Q: The target is a DUF2524 family protein from Bacillaceae: MMAIYKQMDAMLSKVEETIAMARSEWEEGQKLEYYDQEEYSLLQQRINEVEDELSHLLRSTTPQQRVELERAQARLRQMQNAMILGQ

The starting nanobody, numbered sequentially along its chain, is: QVQLVESGGGLVQAGGSLRLSCAASGLTISSYAMGWFRQAPGKEREFVAAIYRRGLTNYADSVKGRFTISRDNSKNTQYLQMNSLKPEDTAVYYCAAGRRSGLSRGTSADYWGQGTQVTVSS

Predicted structure:
């Protein structure tokens, strides 16, 4: 369906953008051995919000449609875990 | 020497829109957290919006969904698009630049602009 594919594309783009911001902050914090707590917390919150949106979209997709979304979800969770461990 | 110069303030009717600009010199805005604060007469200055180095944005609850902060690194300028303006948005709006922490709490902006008046009539 045309609407679902646009929703999937938008969701995947949002995931990629969110991961890119979080990875950049995480990498800088690893190098400096210091994390900016305000920005770090906001990124963790953004990741949680994006994951919630992704989970909602997954419930409205067929198994065939959800492969890319599930891969994106796994990447988002990996970034989330890295940020928890990097504190 | 660092300068932050606001423009775009004025008088507007409730429901209207304004776009504020803050042109920076003496610093590169992509290396700072950039923000907007406002102060109404007799009140303390309050946080409005921030855009961080990596593009993440943060907004006060009172302006979420109505205001949008953005920047153009090639012009070294940040913007605040204000839509659906209300009389309670009336204030002097200040551009601020700070290190990575504390900007949304108003604690440690390193640099401030002179302010631009926004007046929203009912």
């Amino acid at each position: 369906m045309m609407a679902i594919y646009k929703q999937m594309d938008a969701m995947l783009s949002k995931v990629e953008e969110t991961i890119a911001m979080a990875r950049s902050e995480w990498e800088e914090g690893q190098k400096l051995e210091y994390y900016d707590q305000e920005e770090y917390s906001l990124l963790q919150q953004r990741i949680n919000e994006v994951e919630d949106e992704l989970s909602h979209l997954l419930r409205s997709t067929t198994p065939q449609q959800r492969v890319e979304l599930e891969r994106a979800q796994a990447r988002l969770r990996q970034m989330q875990n890295a940020m928890i461990l990097g504190q | 020497q660092v300068q932050l110069v606001e423009s775009g303030g004025g008088l507007v009717q409730a429901g209207g829109s304004l776009r504020l600009s803050c042109a920076a010199s003496g610093l590169t805005i992509s290396s700072y957290a950039m923000g907007w604060f406002r102060q109404a007469p007799g009140k303390e200055r309050e946080f409005v919006a921030a855009i961080y180095r990596r593009g993440l944005t943060n907004y006060a609850d009172s302006v979420k969904g109505r205001f949008t902060i953005s920047r153009d690194n090639s012009k070294n300028t940040q913007y605040l698009q204000m839509n659906s303006l209300k009389p309670e948005d009336t204030a002097v709006y200040y551009c601020a630049a700070g290190r990575r922490s504390g900007l949304s709490r108003g604690t440690s902006a390193d640099y401030w602009g002179q302010g631009t008046q926004v007046t929203v009539s009912s």

All structures and outcomes here are computed, and no statement about binding has been tested by experiment.

What does Y52S+R54Y+G102S do to the nanobody?

A: The predicted effect is negative. Two aromatic or charged side chains change in CDR2, and a CDR3 glycine becomes serine. Neither the starting design nor this candidate has a reliable binding pose, so contacts cannot explain the decline.

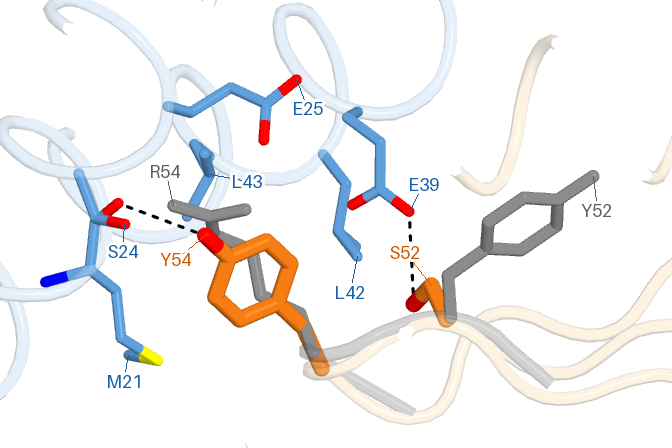
Y52S and R54Y near target Met21, Glu25 and Glu39, with the parent overlaid on the candidate's pose, old side chains gray, new ones orange and target residues blue. Only one of the repeated predictions is pictured each time, with dashes for its possible hydrogen bonds; the text counts only contacts that most of the models share.

Q: How does R100L+G102K fare?

A: It has a negative predicted effect. The pair removes a positive charge at one CDR3 position and adds one in place of a flexible glycine. The pose remains uncertain, and the starting design remains the parent.

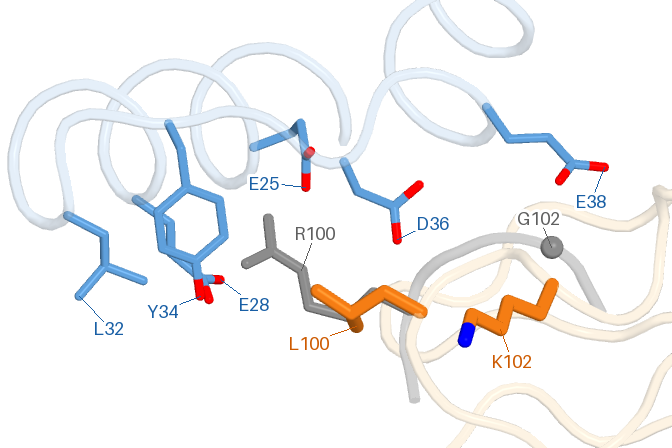
R100L and G102K with target Tyr34, Asp36 and Glu38.

Q: What about R53K alone?

A: The predicted effect is about neutral. Lysine preserves the positive charge at this CDR2 position, and neither version settles convincingly on the target. The parent is unchanged.

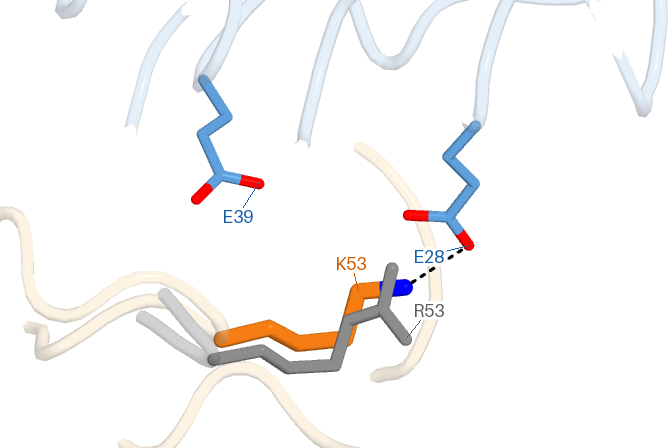
R53K with target Glu28 and Glu39.

Q: And Y52V+N58R+L103W?

A: This is also roughly neutral in the predictions. CDR2 loses a ring and gains a charge, while CDR3 gains a bulky tryptophan. No dependable pose emerges, and the substitutions are set aside.

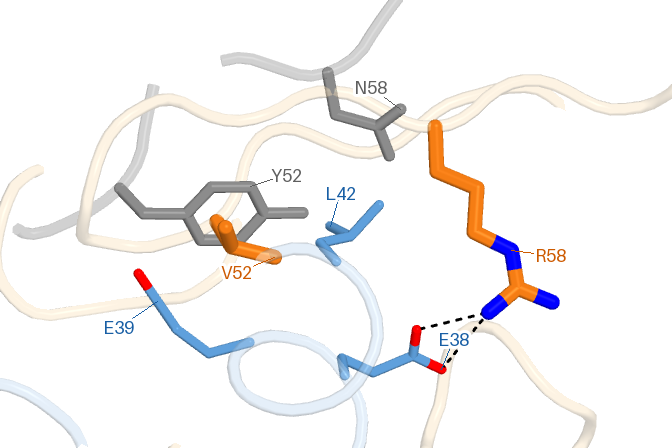
Y52V and N58R with target Glu38, Glu39 and Leu42.

Q: What happens with S104G?

A: Essentially nothing changes in the predicted outcome. Glycine removes a hydroxyl and allows the CDR3 backbone more freedom, but there is no trustworthy interface on which to judge that. Ser104 stays.

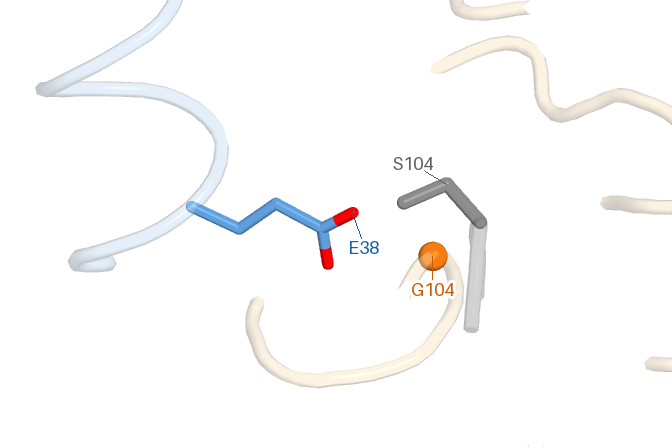
S104G with target Glu38.

Q: How does L56P compare with the parent?

A: Its predicted effect is close to neutral. Proline restricts the CDR2 backbone, yet the nanobody's placement is as uncertain as before, so this says little about what the position needs. Leu56 stays.

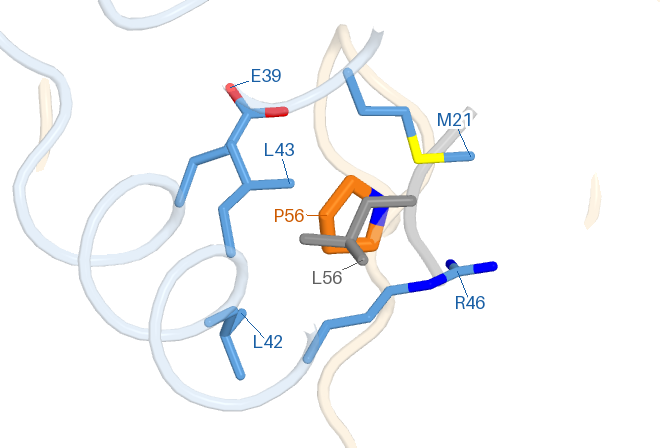
L56P with target Met21, Leu42, Leu43 and Arg46.

Q: What comes of Y52R+R54Y+G102S?

A: The predicted effect is negative, again without a reliable pose. This differs from the first candidate only in having arginine instead of serine at 52. Both share R54Y+G102S and both lose Tyr52, so no single cause can be identified.

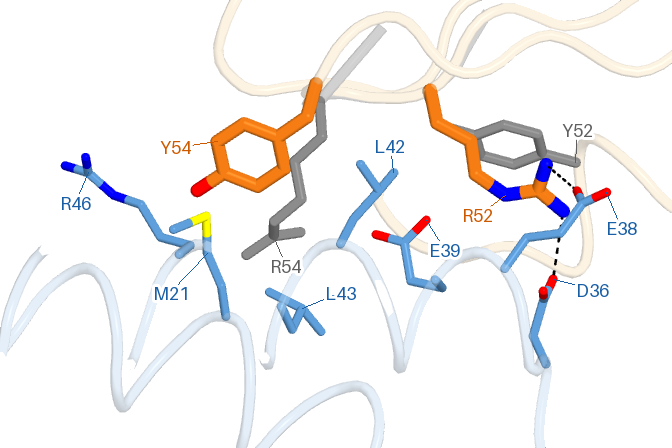
Y52R and R54Y near target Glu38, Glu39 and Leu42, with the parent overlaid on the candidate's pose.

Q: What does R53K+T57I+N58I do?

A: Here the predicted effect is positive, and this candidate becomes the parent. A credible pose appears where there was none. In CDR2, Lys53 forms a salt bridge with target Asp36 and a backbone hydrogen bond to Glu39. Ile57 makes a backbone hydrogen bond to target Arg46, and Ile58 rests against target Leu42.

R53K alone was neutral, which suggests that one or both isoleucines are needed, perhaps together with the lysine. Hydrophobic isoleucine is a plausible partner for Leu42, though its contribution is not isolated.

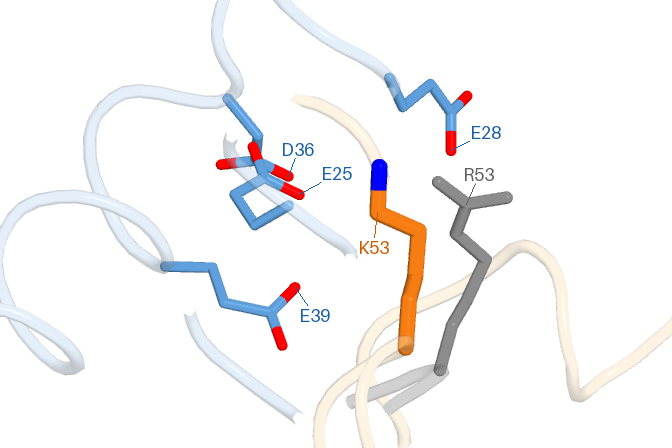
R53K with target Glu25, Glu28, Asp36 and Glu39.

Q: On that parent, what does R54S do?

A: The predicted effect is strongly positive, and Ser54 is carried forward. The nanobody's Arg54 lay against target Met21, Ser24, Glu25, Glu28 and Glu39, with a hydrogen bond to Ser24, salt bridges to Glu25 and Glu28, and a backbone hydrogen bond to Glu39. Serine keeps the Met21 contact and the backbone bond, and adds a further hydrogen bond to Glu39.

Meanwhile, neighboring Lys53 gains a salt bridge with Glu25. A small hydroxyl side chain probably fits this spot better and leaves the acidic patch to the lysine. Giving up salt bridges can evidently improve a modelled interface.

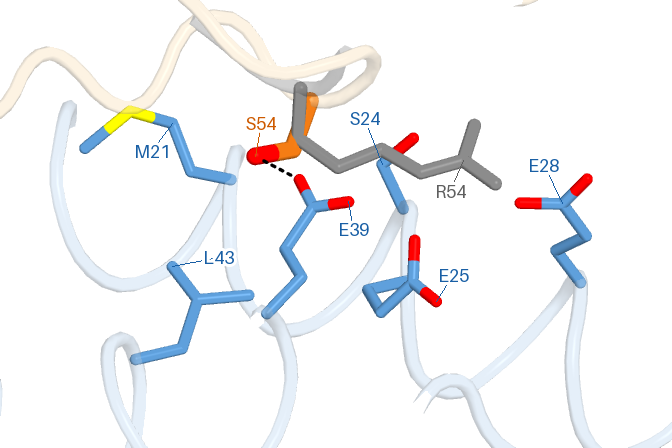
R54S with target Met21, Ser24, Glu25, Glu28 and Glu39.

Q: How about L56F+S101Y?

A: The pair has a strongly negative predicted effect, and the pose is no longer reliable. The parent's Leu56 nestles among target Met21, Leu42, Leu43 and Arg46, while Ser101 in CDR3 only grazes Glu38. A rigid phenyl ring may fit that largely hydrophobic patch poorly, but the larger side chain at 101 could also be responsible.

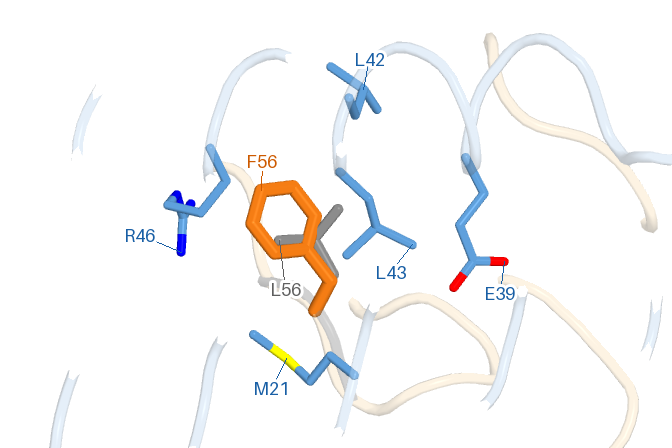
L56F near target Met21, Leu42, Leu43 and Arg46, with the candidate overlaid on the parent's pose.

Q: What is the result of Y52D+R100T+S101A?

A: A large negative predicted effect, with no convincing pose. The parent's Tyr52 hydrogen-bonds to target Glu38 and lies against Glu38, Glu39 and Leu42. Aspartate removes that ring and brings a negative charge toward two glutamates. Since Arg100 has no stable contact in this parent and Ser101 very little, Y52D is the likeliest cause, although it is not tested alone.

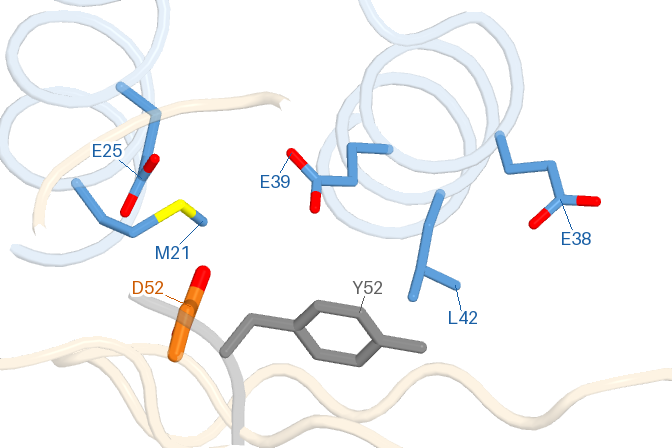
Y52D with target Glu38, Glu39 and Leu42.

Q: And S54D by itself?

A: The predicted effect is sharply negative. Ser54 touches target Met21 and hydrogen-bonds to Glu39, whereas the aspartate version has no dependable pose. Its carboxylate would sit near Glu39 and Glu25, so charge repulsion is a reasonable inference. Being small and polar is not enough here.

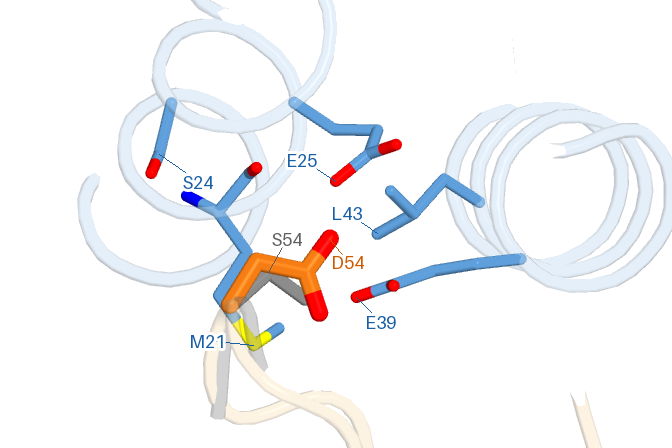
S54D near target Met21, Glu25 and Glu39, with the candidate overlaid on the parent's pose.

Q: What does Y52F+I57P+I58V change?

A: Its predicted effect is strongly negative, although a pose survives. Phe52 still lies against target Glu38, Glu39 and Leu42, but lacks the hydroxyl for the Glu38 hydrogen bond. Pro57 loses the backbone bond to Arg46, perhaps because proline constrains the loop. The shorter Val58 hardly reaches Leu42, and Lys53 loses its salt bridge with Glu25.

Each substitution looks conservative in size, yet each gives up an interaction. Their shares of the loss cannot be separated.

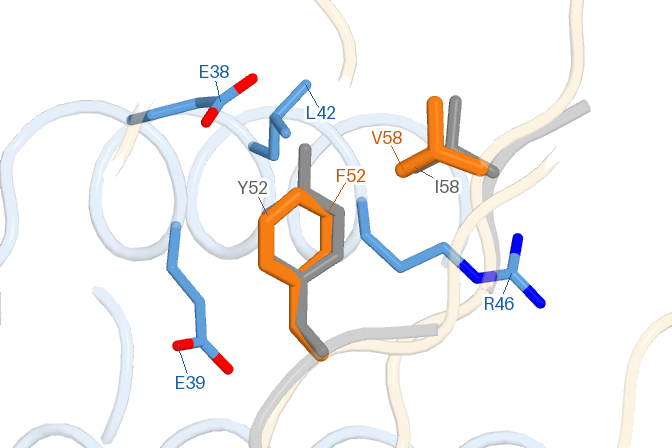
Y52F and I58V with target Glu38, Glu39, Leu42 and Arg46.

Q: What follows from K53Y?

A: This single substitution has a large negative predicted effect. In the parent's model, Lys53 forms salt bridges with target Glu25, Glu28 and Glu39. Tyrosine cannot supply that charge, and the pose becomes uncertain. A flexible, positive side chain appears important for engaging this acidic cluster.

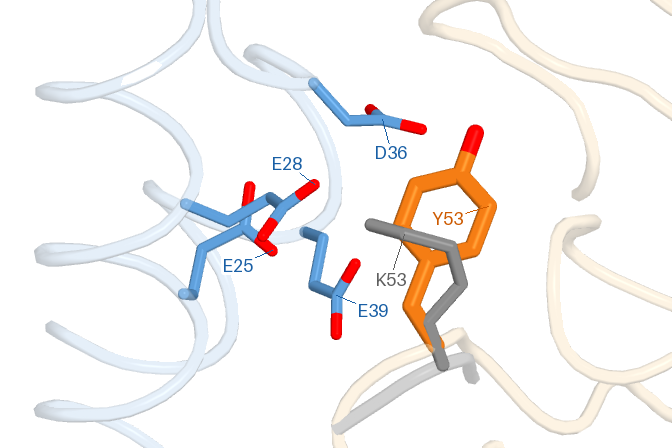
K53Y with target Glu25, Glu28, Asp36 and Glu39.

Q: How does R99N+S104G turn out?

A: The predicted effect is positive, making this the new parent. In CDR3, Arg99 only brushed target Asp36, and Asn99 has no lasting contact. Gly104 loses serine's side-chain hydrogen bond to target Glu38 but keeps the backbone one.

Those losses do not explain the gain. The loop may settle differently, since Arg100 now rests on target Tyr34 and Asp36. S104G was neutral in the starting design, but that had no reliable pose, so neither substitution can take sole credit here.

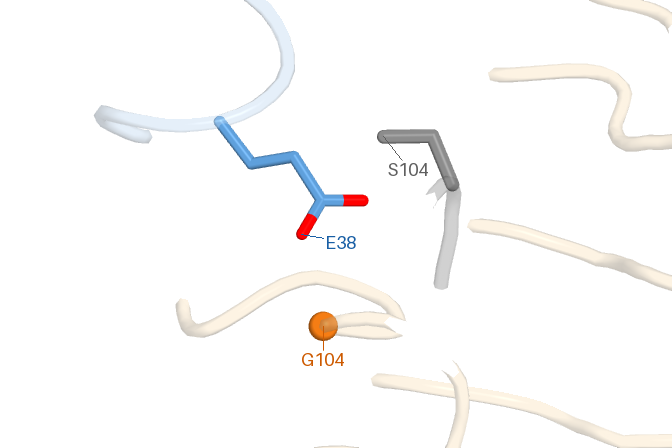
S104G near target Glu38, with the parent overlaid on the candidate's pose.

Q: What about S54Y+N99H+L103T?

A: The prediction shows a strongly negative effect and no trustworthy pose. The parent's Ser54 fits against target Met21 and Glu25 while bonding to Glu39, and a tyrosine ring may crowd that spot. Asn99 has no persistent contact to lose, and Leu103 bonds to target Glu38 through its backbone, which threonine could in principle do too. Position 54 is therefore the leading suspect.

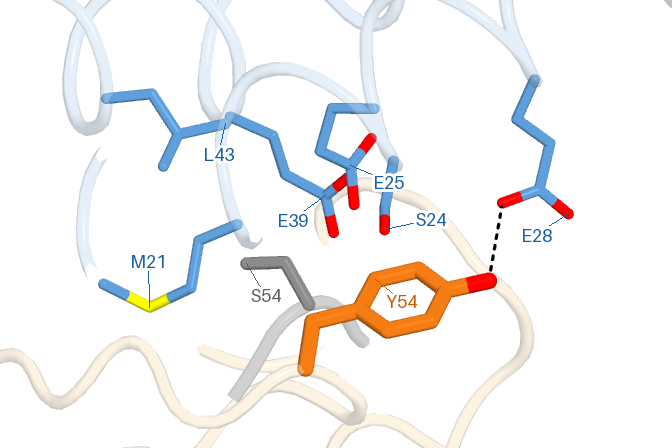
S54Y with target Met21, Glu25 and Glu39.

Q: And S54Y+R100E+S101R?

A: Again the predicted effect is large and negative, with the placement uncertain. Besides replacing Ser54 with a ring, this turns Arg100, which lies on target Tyr34 and Asp36, into a glutamate that Asp36 could repel. It also puts a long arginine where Ser101 skims Glu38. Any of these might contribute.

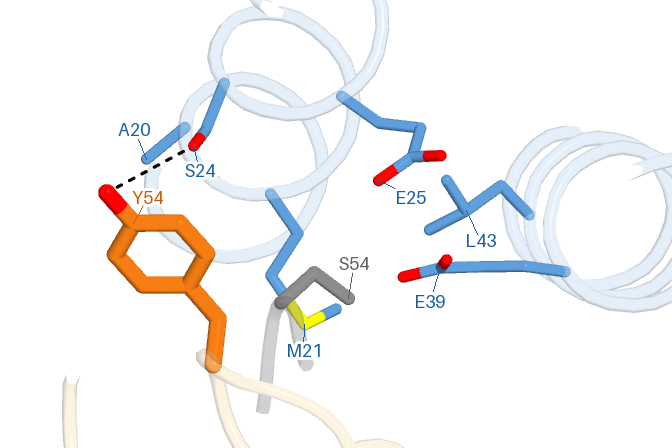
S54Y with target Met21, Ser24, Glu25 and Glu39.

Q: What does Y52F+S54F+R100M do?

A: Its predicted effect is strongly negative, and no reliable pose remains. The nanobody loses the Tyr52 hydroxyl that bonds to target Glu38, the Ser54 hydroxyl that bonds to Glu39, and the Arg100 charge beside Asp36. Every candidate with an aromatic residue at 54 falls below its parent, which is consistent with a poor fit, though all carry other substitutions.

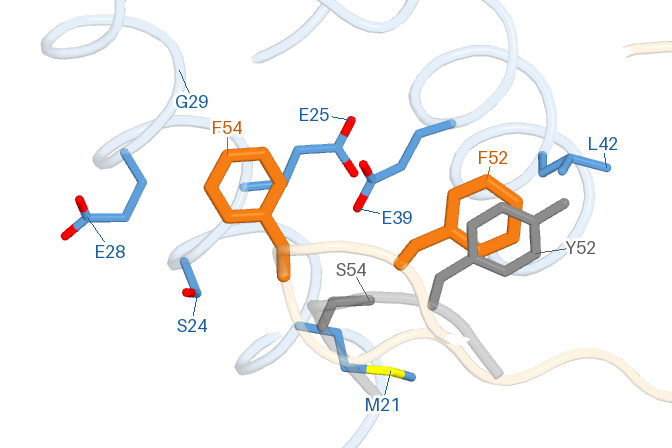
Y52F and S54F with target Met21, Glu25, Glu39 and Leu42.

Q: Which design is best overall, and what does this target want from a binder?

A: The best carries R53K+R54S+T57I+N58I+R99N+S104G. It is predicted to be far better than the start, with a confidently modelled interface.

Its sequence is: QVQLVESGGGLVQAGGSLRLSCAASGLTISSYAMGWFRQAPGKEREFVAAIYKSGLIIYADSVKGRFTISRDNSKNTQYLQMNSLKPEDTAVYYCAAGNRSGLGRGTSADYWGQGTQVTVSS

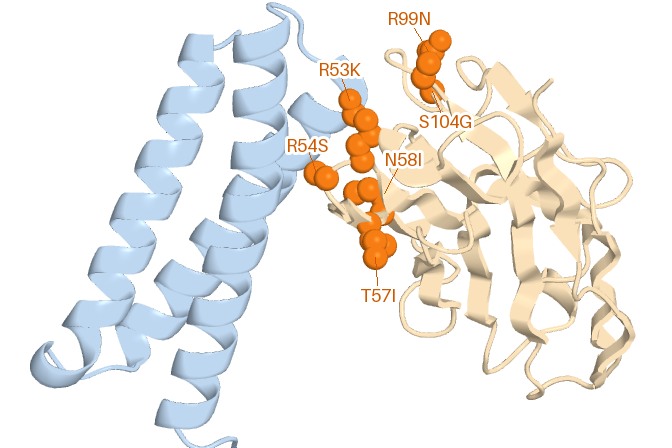
The final complex, with the target pale blue, the nanobody pale orange and side chains that differ from the start as orange spheres.

The predictions favor an interface led by CDR2, against a mostly helical target surface where acidic residues adjoin a hydrophobic patch. Single substitutions give the clearest guidance: a positive side chain at 53, where lysine pairs with target Glu25, Glu28 and Asp36 in the final model, and a small, uncharged hydrogen-bonding one at 54, where serine meets Glu39.

Combined substitutions and the contacts suggest keeping Tyr52, with its ring on target Leu42 and its hydroxyl on Glu38. They also support aliphatic side chains at 56 and 58, with Leu56 among Met21, Leu42, Leu43 and Arg46, and Ile58 on Leu42. Ile57 supplies a backbone bond to Arg46. CDR3 assists through Arg100 on Tyr34 and Asp36, and through the backbones of Leu103 and Gly104 bonding to Glu38.

The predictions disfavor losing the charge at 53 and placing aspartate or arginine at 54. Less directly, they argue against acidic residues at 52 or 100, rings at 54 or 56, proline at 57, and trimming the side chains at 52 and 58.